Interviewer: The surface to cover on the transcriptional regulator MraZ, from Lactobacillaceae, combines hydrophobic patches, a few basic side chains and an acidic C-terminal stretch. We start from a 76-residue minibinder.

Target: MFMGTYQHTLDTKNRLIIPAKFRNQLGDAFVITRWMDHSLRAYTMSGWQDFSAKINALPETNAKARQFKRFVFGGALEVEFDKQGRVNLSQTLREYANIDKDVTVFGLGDDTFELWSAEKWQAYEEETAENFDDIADGLEDLGF

Starting binder: SSPAFRALVADPRAFYRSLSPRQQRKLRKVARFFRRFFPELLIEAGMVGALDEDVEDPEIEAEGLAVILAALRRRQ

Predicted complex (target, then binder):
Amino acid sequence: MFMGTYQHTLDTKNRLIIPAKFRNQLGDAFVITRWMDHSLRAYTMSGWQDFSAKINALPETNAKARQFKRFVFGGALEVEFDKQGRVNLSQTLREYANIDKDVTVFGLGDDTFELWSAEKWQAYEEETAENFDDIADGLEDLGF
Amino acid sequence: SSPAFRALVADPRAFYRSLSPRQQRKLRKVARFFRRFFPELLIEAGMVGALDEDVEDPEIEAEGLAVILAALRRRQ
Repeated sequence: MFMGTYQHTLDTKNRLIIPAKFRNQLGDAFVITRWMDHSLRAYTMSGWQDFSAKINALPETNAKARQFKRFVFGGALEVEFDKQGRVNLSQTLREYANIDKDVTVFGLGDDTFELWSAEKWQAYEEETAENFDDIADGLEDLGF
Repeated sequence: SSPAFRALVADPRAFYRSLSPRQQRKLRKVARFFRRFFPELLIEAGMVGALDEDVEDPEIEAEGLAVILAALRRRQ
């Protein structure tokens, strides 16, 4: 279970330290892929296996499923920790997420976590704070 | 379940079209929130088209919301 928000910085070799509380749950390697809002999503190896099975069960005749599979699997990279608990963040993933130096590591309390540009995360969090009252109000107003 | 919930689940596209423009904007915000935090429910239902951020189709967003809310209710 990944919880909390952590701020870290890429080093000059584009390596990112993963919070110790997260590393303790990851084993020797994990998977990072492209995700919504130009974020990156990280899976444990077992979580990736489960997610992959769900995606691979989608009908091949579904064009949106093929497009989604290409997006997620085509962007996926297995990463391994070095001795200092760092992982290399590839240029392709950094470019997708617009990560230059400052990274926010964010867990929502499940078996995945996310990596964001710190600047984008701040903008997203500010927007989400404004929208939380709107979501609650919308649920009530729509009658849900 | 509420009448609105039943209407959404029964025909989410028609439900969306019946809303005022203000309510349509609210539904889209609600749908995008649930899509962001419950994407696995859409994947399990085969509704991966609802996850495509490049296609902003509000009726697809309403379908995605119906799937997610129905799935969450079954888990109660």

How are mutants judged?

Designer: Each is compared with the incumbent, the best design so far. Structures and outcomes alike are computed, not measured.

Interviewer: What comes of swapping the binder's A to I at position 4 and R to Y at position 22?

Designer: Predicted binding is about the same, so the incumbent stays. Binder I4 trades target G143 and F144 for L142, while Y22 loses a salt bridge to target D141, suggesting that bridge is dispensable.

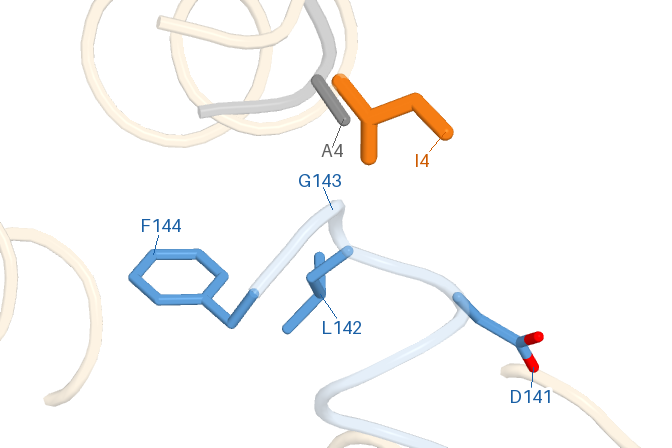
A to I at position 4 near target D141 through F144, with the old side chain gray, the new orange and target residues blue. Only one of the repeated predictions is pictured each time, with dashes for its possible hydrogen bonds; the text counts only contacts that most of the models share.

Interviewer: And F to L at position 34, with V to E at position 55?

Designer: No real change. Binder E55 forms a salt bridge with target K64, and position 34 loses its faint contact with target L139.

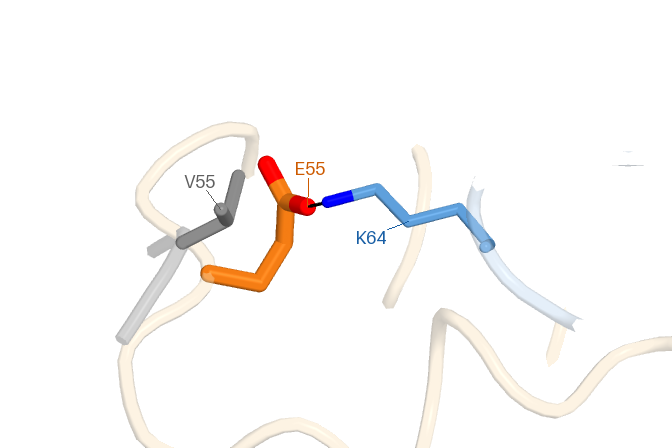
V to E at position 55, beside target K64.

Interviewer: S to Q at position 18, and I to L at position 43?

Designer: That mutant is a poorer predicted binder. Binder I43 rested against target F51, I55 and F68, while S18 had no steady partner. Leucine's different branching may fit badly, but the mutant cannot be placed reliably.

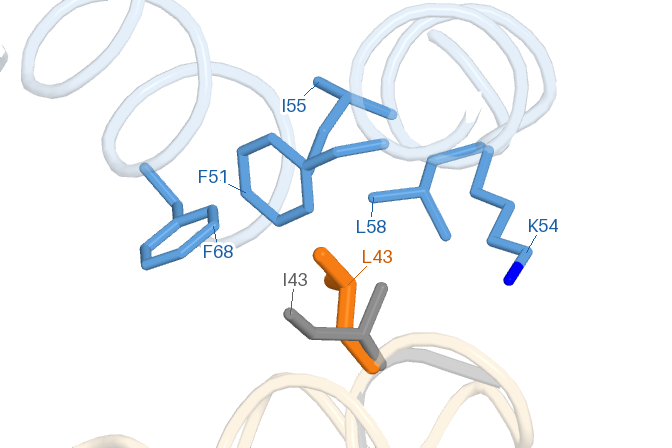
I to L at position 43, near target F51, I55 and F68.

Interviewer: What about L to F at position 8, and E to D at position 40?

Designer: They give a better predicted binder, and both carry forward. Binder position 8 still touches target F144. The shorter D40 leaves target F51 and K54 for a salt bridge with R41, despite the target's like-charged D110 nearby. Either swap could be responsible.

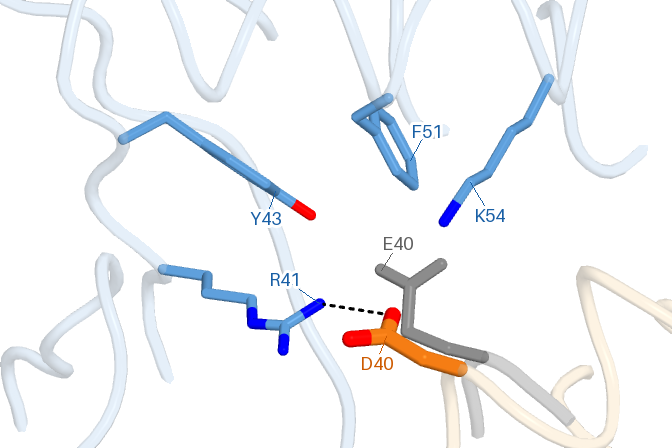
E to D at position 40, with target R41, F51 and K54.

Interviewer: D to T at position 40, with E to N at position 53?

Designer: It ties with the incumbent. The bridge to target R41 goes, but binder N53 adds packing against target M36 and a hydrogen bond to Y96, perhaps compensating.

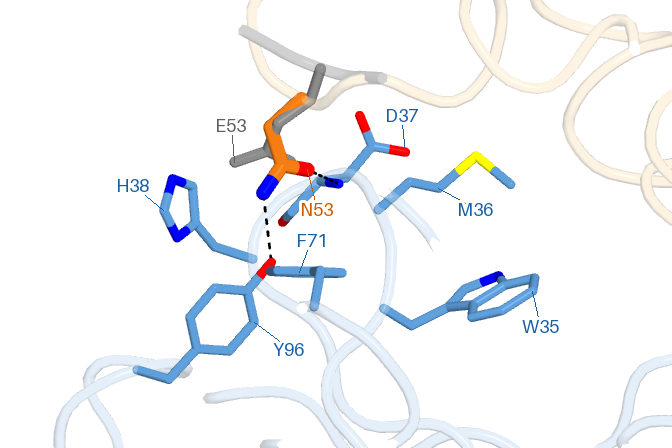
E to N at position 53, near target M36, D37 and Y96.

Interviewer: K to L at position 29, and I to E at position 60?

Designer: This is a far better predicted binder and becomes the incumbent. Binder position 29 exchanges its bridge to target D134 for packing against N131, while previously idle position 60 pairs its new charge with target K64. The binder's N-terminus also shifts, hydrogen bonding to target L142's backbone. The credit cannot be divided.

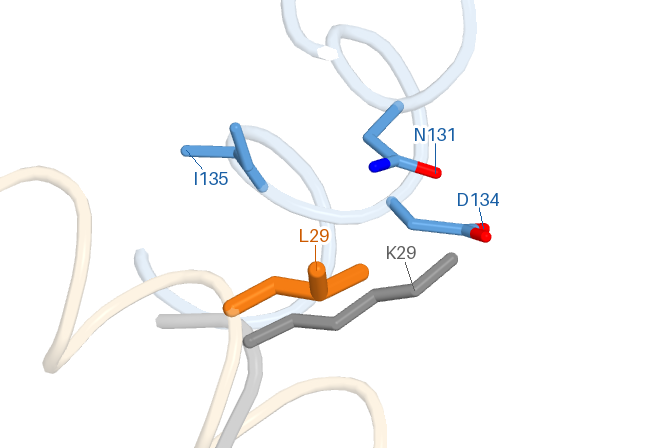
K to L at position 29, beside target N131 and D134.

Interviewer: How about F to S at position 8, and G to Y at position 49?

Designer: A poorer predicted binder results. Binder Y49 leans on target K64, but small, polar S8 only grazes target L142, so lost hydrophobic contact may be the cost.

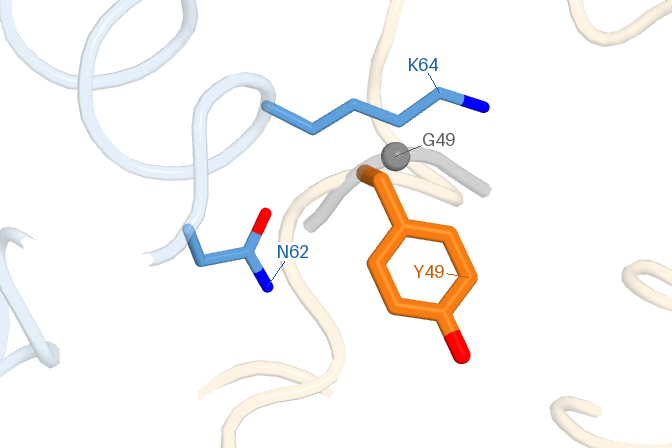
G to Y at position 49, near target N62 and K64.

Interviewer: D to E at position 54, and L to P at position 69?

Designer: A far poorer predicted binder, with no dependable placement. Binder D54 had no steady contact, whereas L69 lay against target L139 and F144. Proline probably disrupts that binder helix.

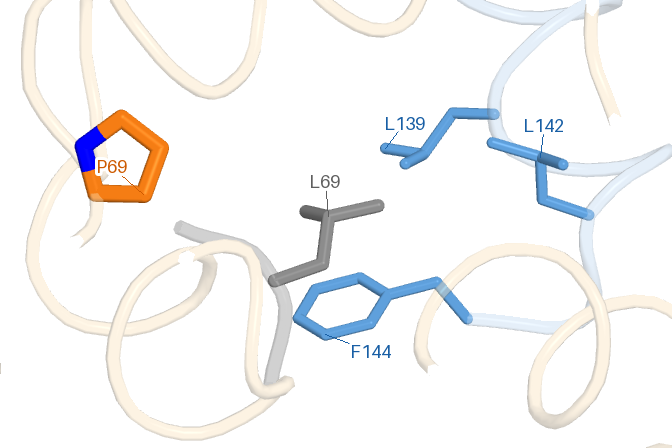
L to P at position 69, overlaid on the incumbent's pose near target L139 and F144.

Interviewer: L to I at position 27, plus V to N at position 30?

Designer: The pair makes a far poorer predicted binder. Binder I27 still meets target L142. N30 hydrogen bonds to target D134's backbone, but puts a polar amide against I135 and L139, which likely prefer valine.

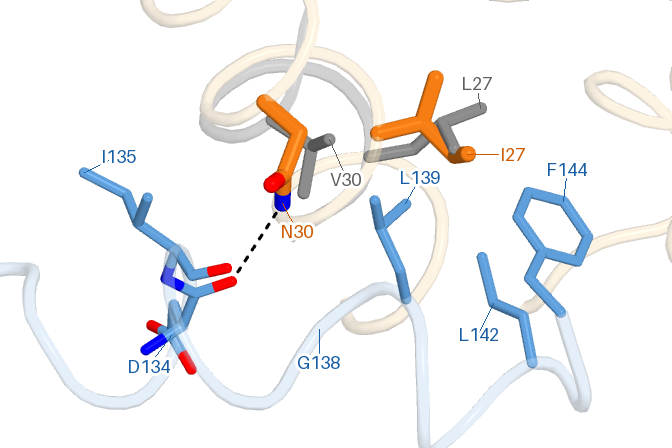
V to N at position 30 and L to I at position 27, near target I135, L139 and L142.

Interviewer: F to L at position 8, and E to Q at position 61?

Designer: The prediction hardly moves. Binder L8 keeps a hydrophobic contact with target L142, and position 61 has no steady partner either way.

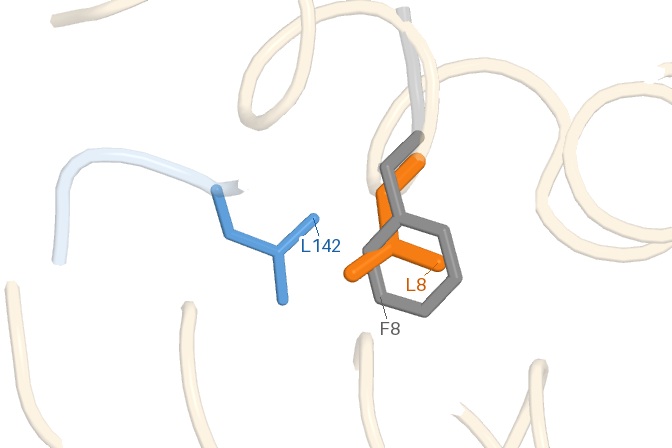
F to L at position 8, beside target L142.

Interviewer: V to A at position 30, with D to G at position 54?

Designer: It comes out a far poorer predicted binder. Binder A30 keeps target L139 but loses I135 and G138, while position 54 stays unengaged. Alanine seems too small for this patch.

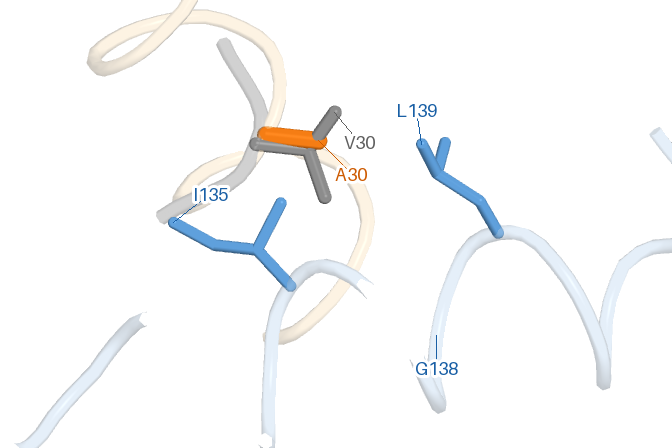
V to A at position 30, with target I135, G138 and L139.

Interviewer: F to L at position 5, and K to L at position 26?

Designer: Again, a far poorer predicted binder. Binder L5 retains target F144 but loses the backbone hydrogen bond to L142. At position 26, uncharged leucine cannot bridge to target D137. Both losses may matter.

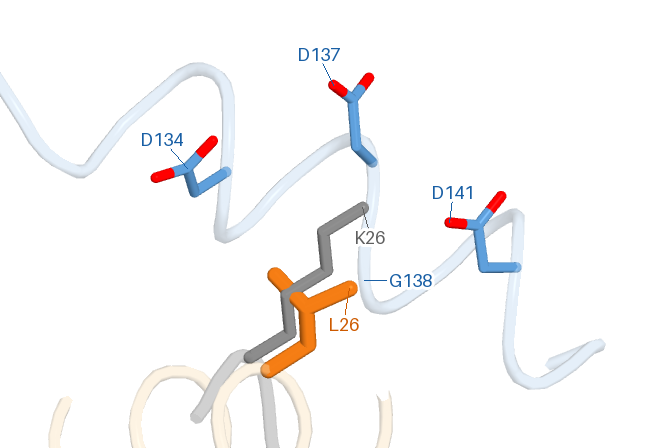
K to L at position 26, near target D134, D137 and G138.

Interviewer: F to Q at position 33, and D to Q at position 40?

Designer: That also yields a far poorer predicted binder. Binder Q33 keeps target I135 but loses T128, and Q40 gives up the bridge to target R41. An earlier mutant tolerated losing that bridge, so I suspect the missing aromatic ring.

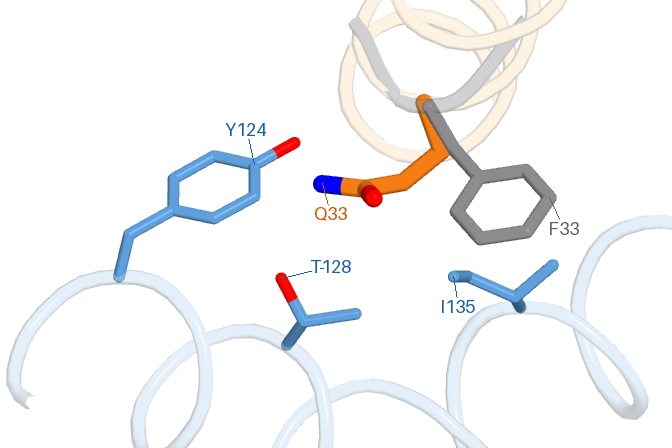
F to Q at position 33, near target T128 and I135.

Interviewer: F to Y at position 15, and D to I at position 52?

Designer: The mutant is a better predicted binder, and both swaps stay. Binder position 15 still touches target L142. I52 nestles against target K64, Q67 and F68, where aspartate had no steady contact, and that added packing plausibly helps.

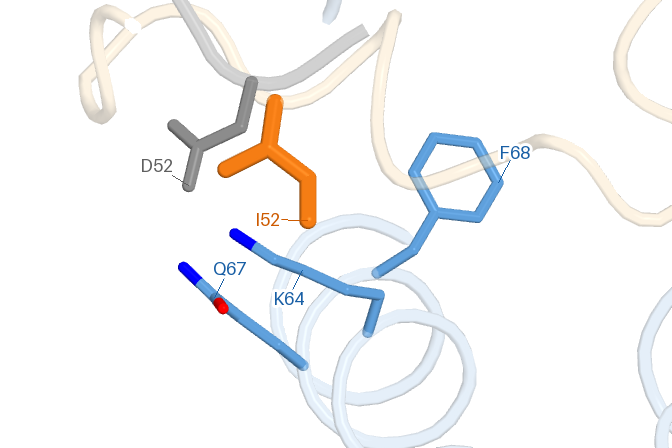
D to I at position 52, with target K64, Q67 and F68.

Interviewer: L to V at position 29, and R to Q at position 36?

Designer: Together they make a poorer predicted binder. Binder V29 keeps target N131 and adds I135. Neutral Q36, however, loses arginine's bridges to target D37 and E114 and its packing against W116, the likelier cause.

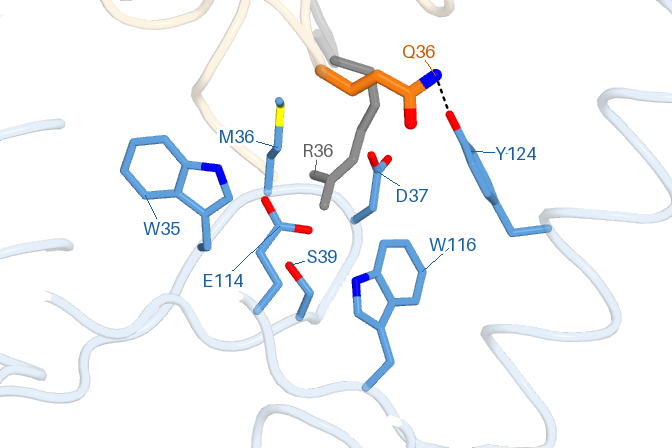
R to Q at position 36, near target D37, E114 and W116.

Interviewer: P to G at position 39, and D to G at position 54?

Designer: Predicted binding holds level, although binder position 39 loses target W35 and M36. The contacts don't explain that tolerance. Since G54 is accepted here, the earlier drop probably came from binder A30.

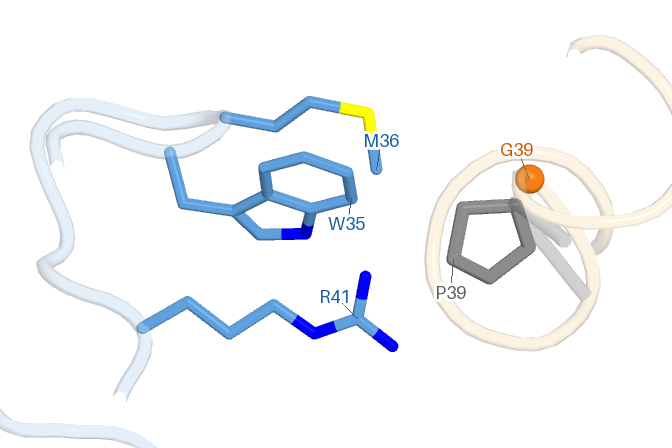
P to G at position 39, beside target W35 and M36.

Interviewer: F to L at position 8, with L to R at position 29?

Designer: This one is a poorer predicted binder, even though binder R29 bridges to target D134. L8 was tolerated before, so position 29 may prefer leucine to a long, charged side chain.

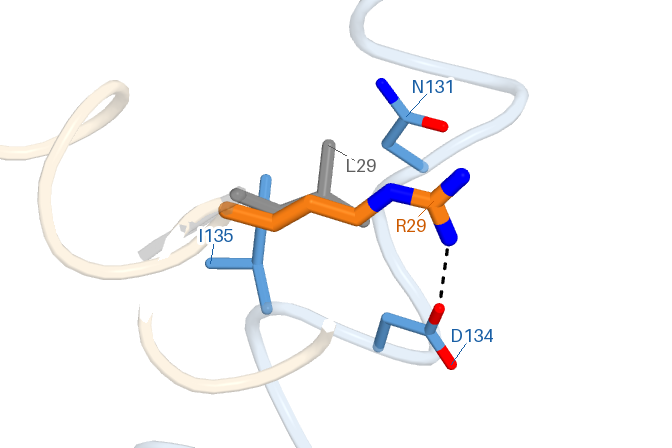
L to R at position 29, near target N131 and D134.

Interviewer: K to H at position 26, and R to Y at position 36?

Designer: The result is a poorer predicted binder. Binder H26 hydrogen bonds to target D134, and Y36 to target E114 amid aromatic neighbours. The bridges to target D137, D37 and E114 vanish, suggesting those acids prefer positive partners.

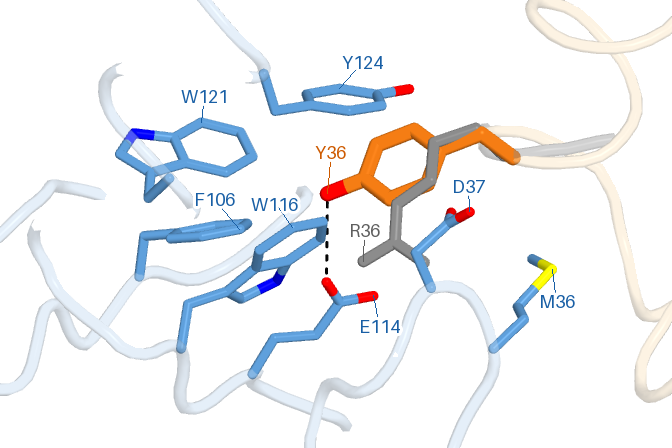
R to Y at position 36, with target E114, W116, W121 and Y124.

Interviewer: Which design comes out on top?

Designer: The one carrying F8, Y15, L29, D40, I52 and E60. It is a far better predicted binder than the start, with a confidently modelled interface.

Final binder: SSPAFRAFVADPRAYYRSLSPRQQRKLRLVARFFRRFFPDLLIEAGMVGALIEDVEDPEEEAEGLAVILAALRRRQ

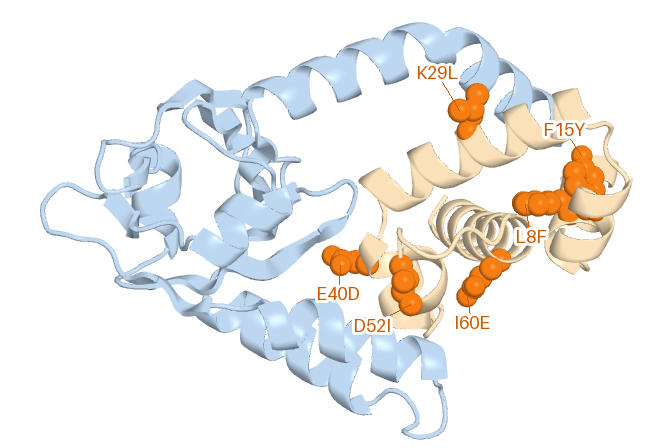
The final complex, with the target pale blue, the binder pale orange and changed side chains as orange spheres.

Interviewer: So what does this target want?

Designer: The swaps came in pairs, so individual preferences are inferences. The predictions favor hydrophobic cover along the target's C-terminal stretch: binder V30 and F33 over target I135, binder L29 beside target N131, and sizeable nonpolar side chains at positions 5, 8 and 69 around target L142 and F144. Binder I43 and I52 cover another patch, around target F51 and F68.

They also favor matched charges: binder R36 with target D37 and E114, binder K26 with target D137, binder E60 with target K64 and, less certainly, binder D40 with target R41. They argue against shrinking position 30, making positions 8, 30 or 33 polar, removing the charge at 26 or 36, putting a positive charge at 29, or placing proline in the helix at 69.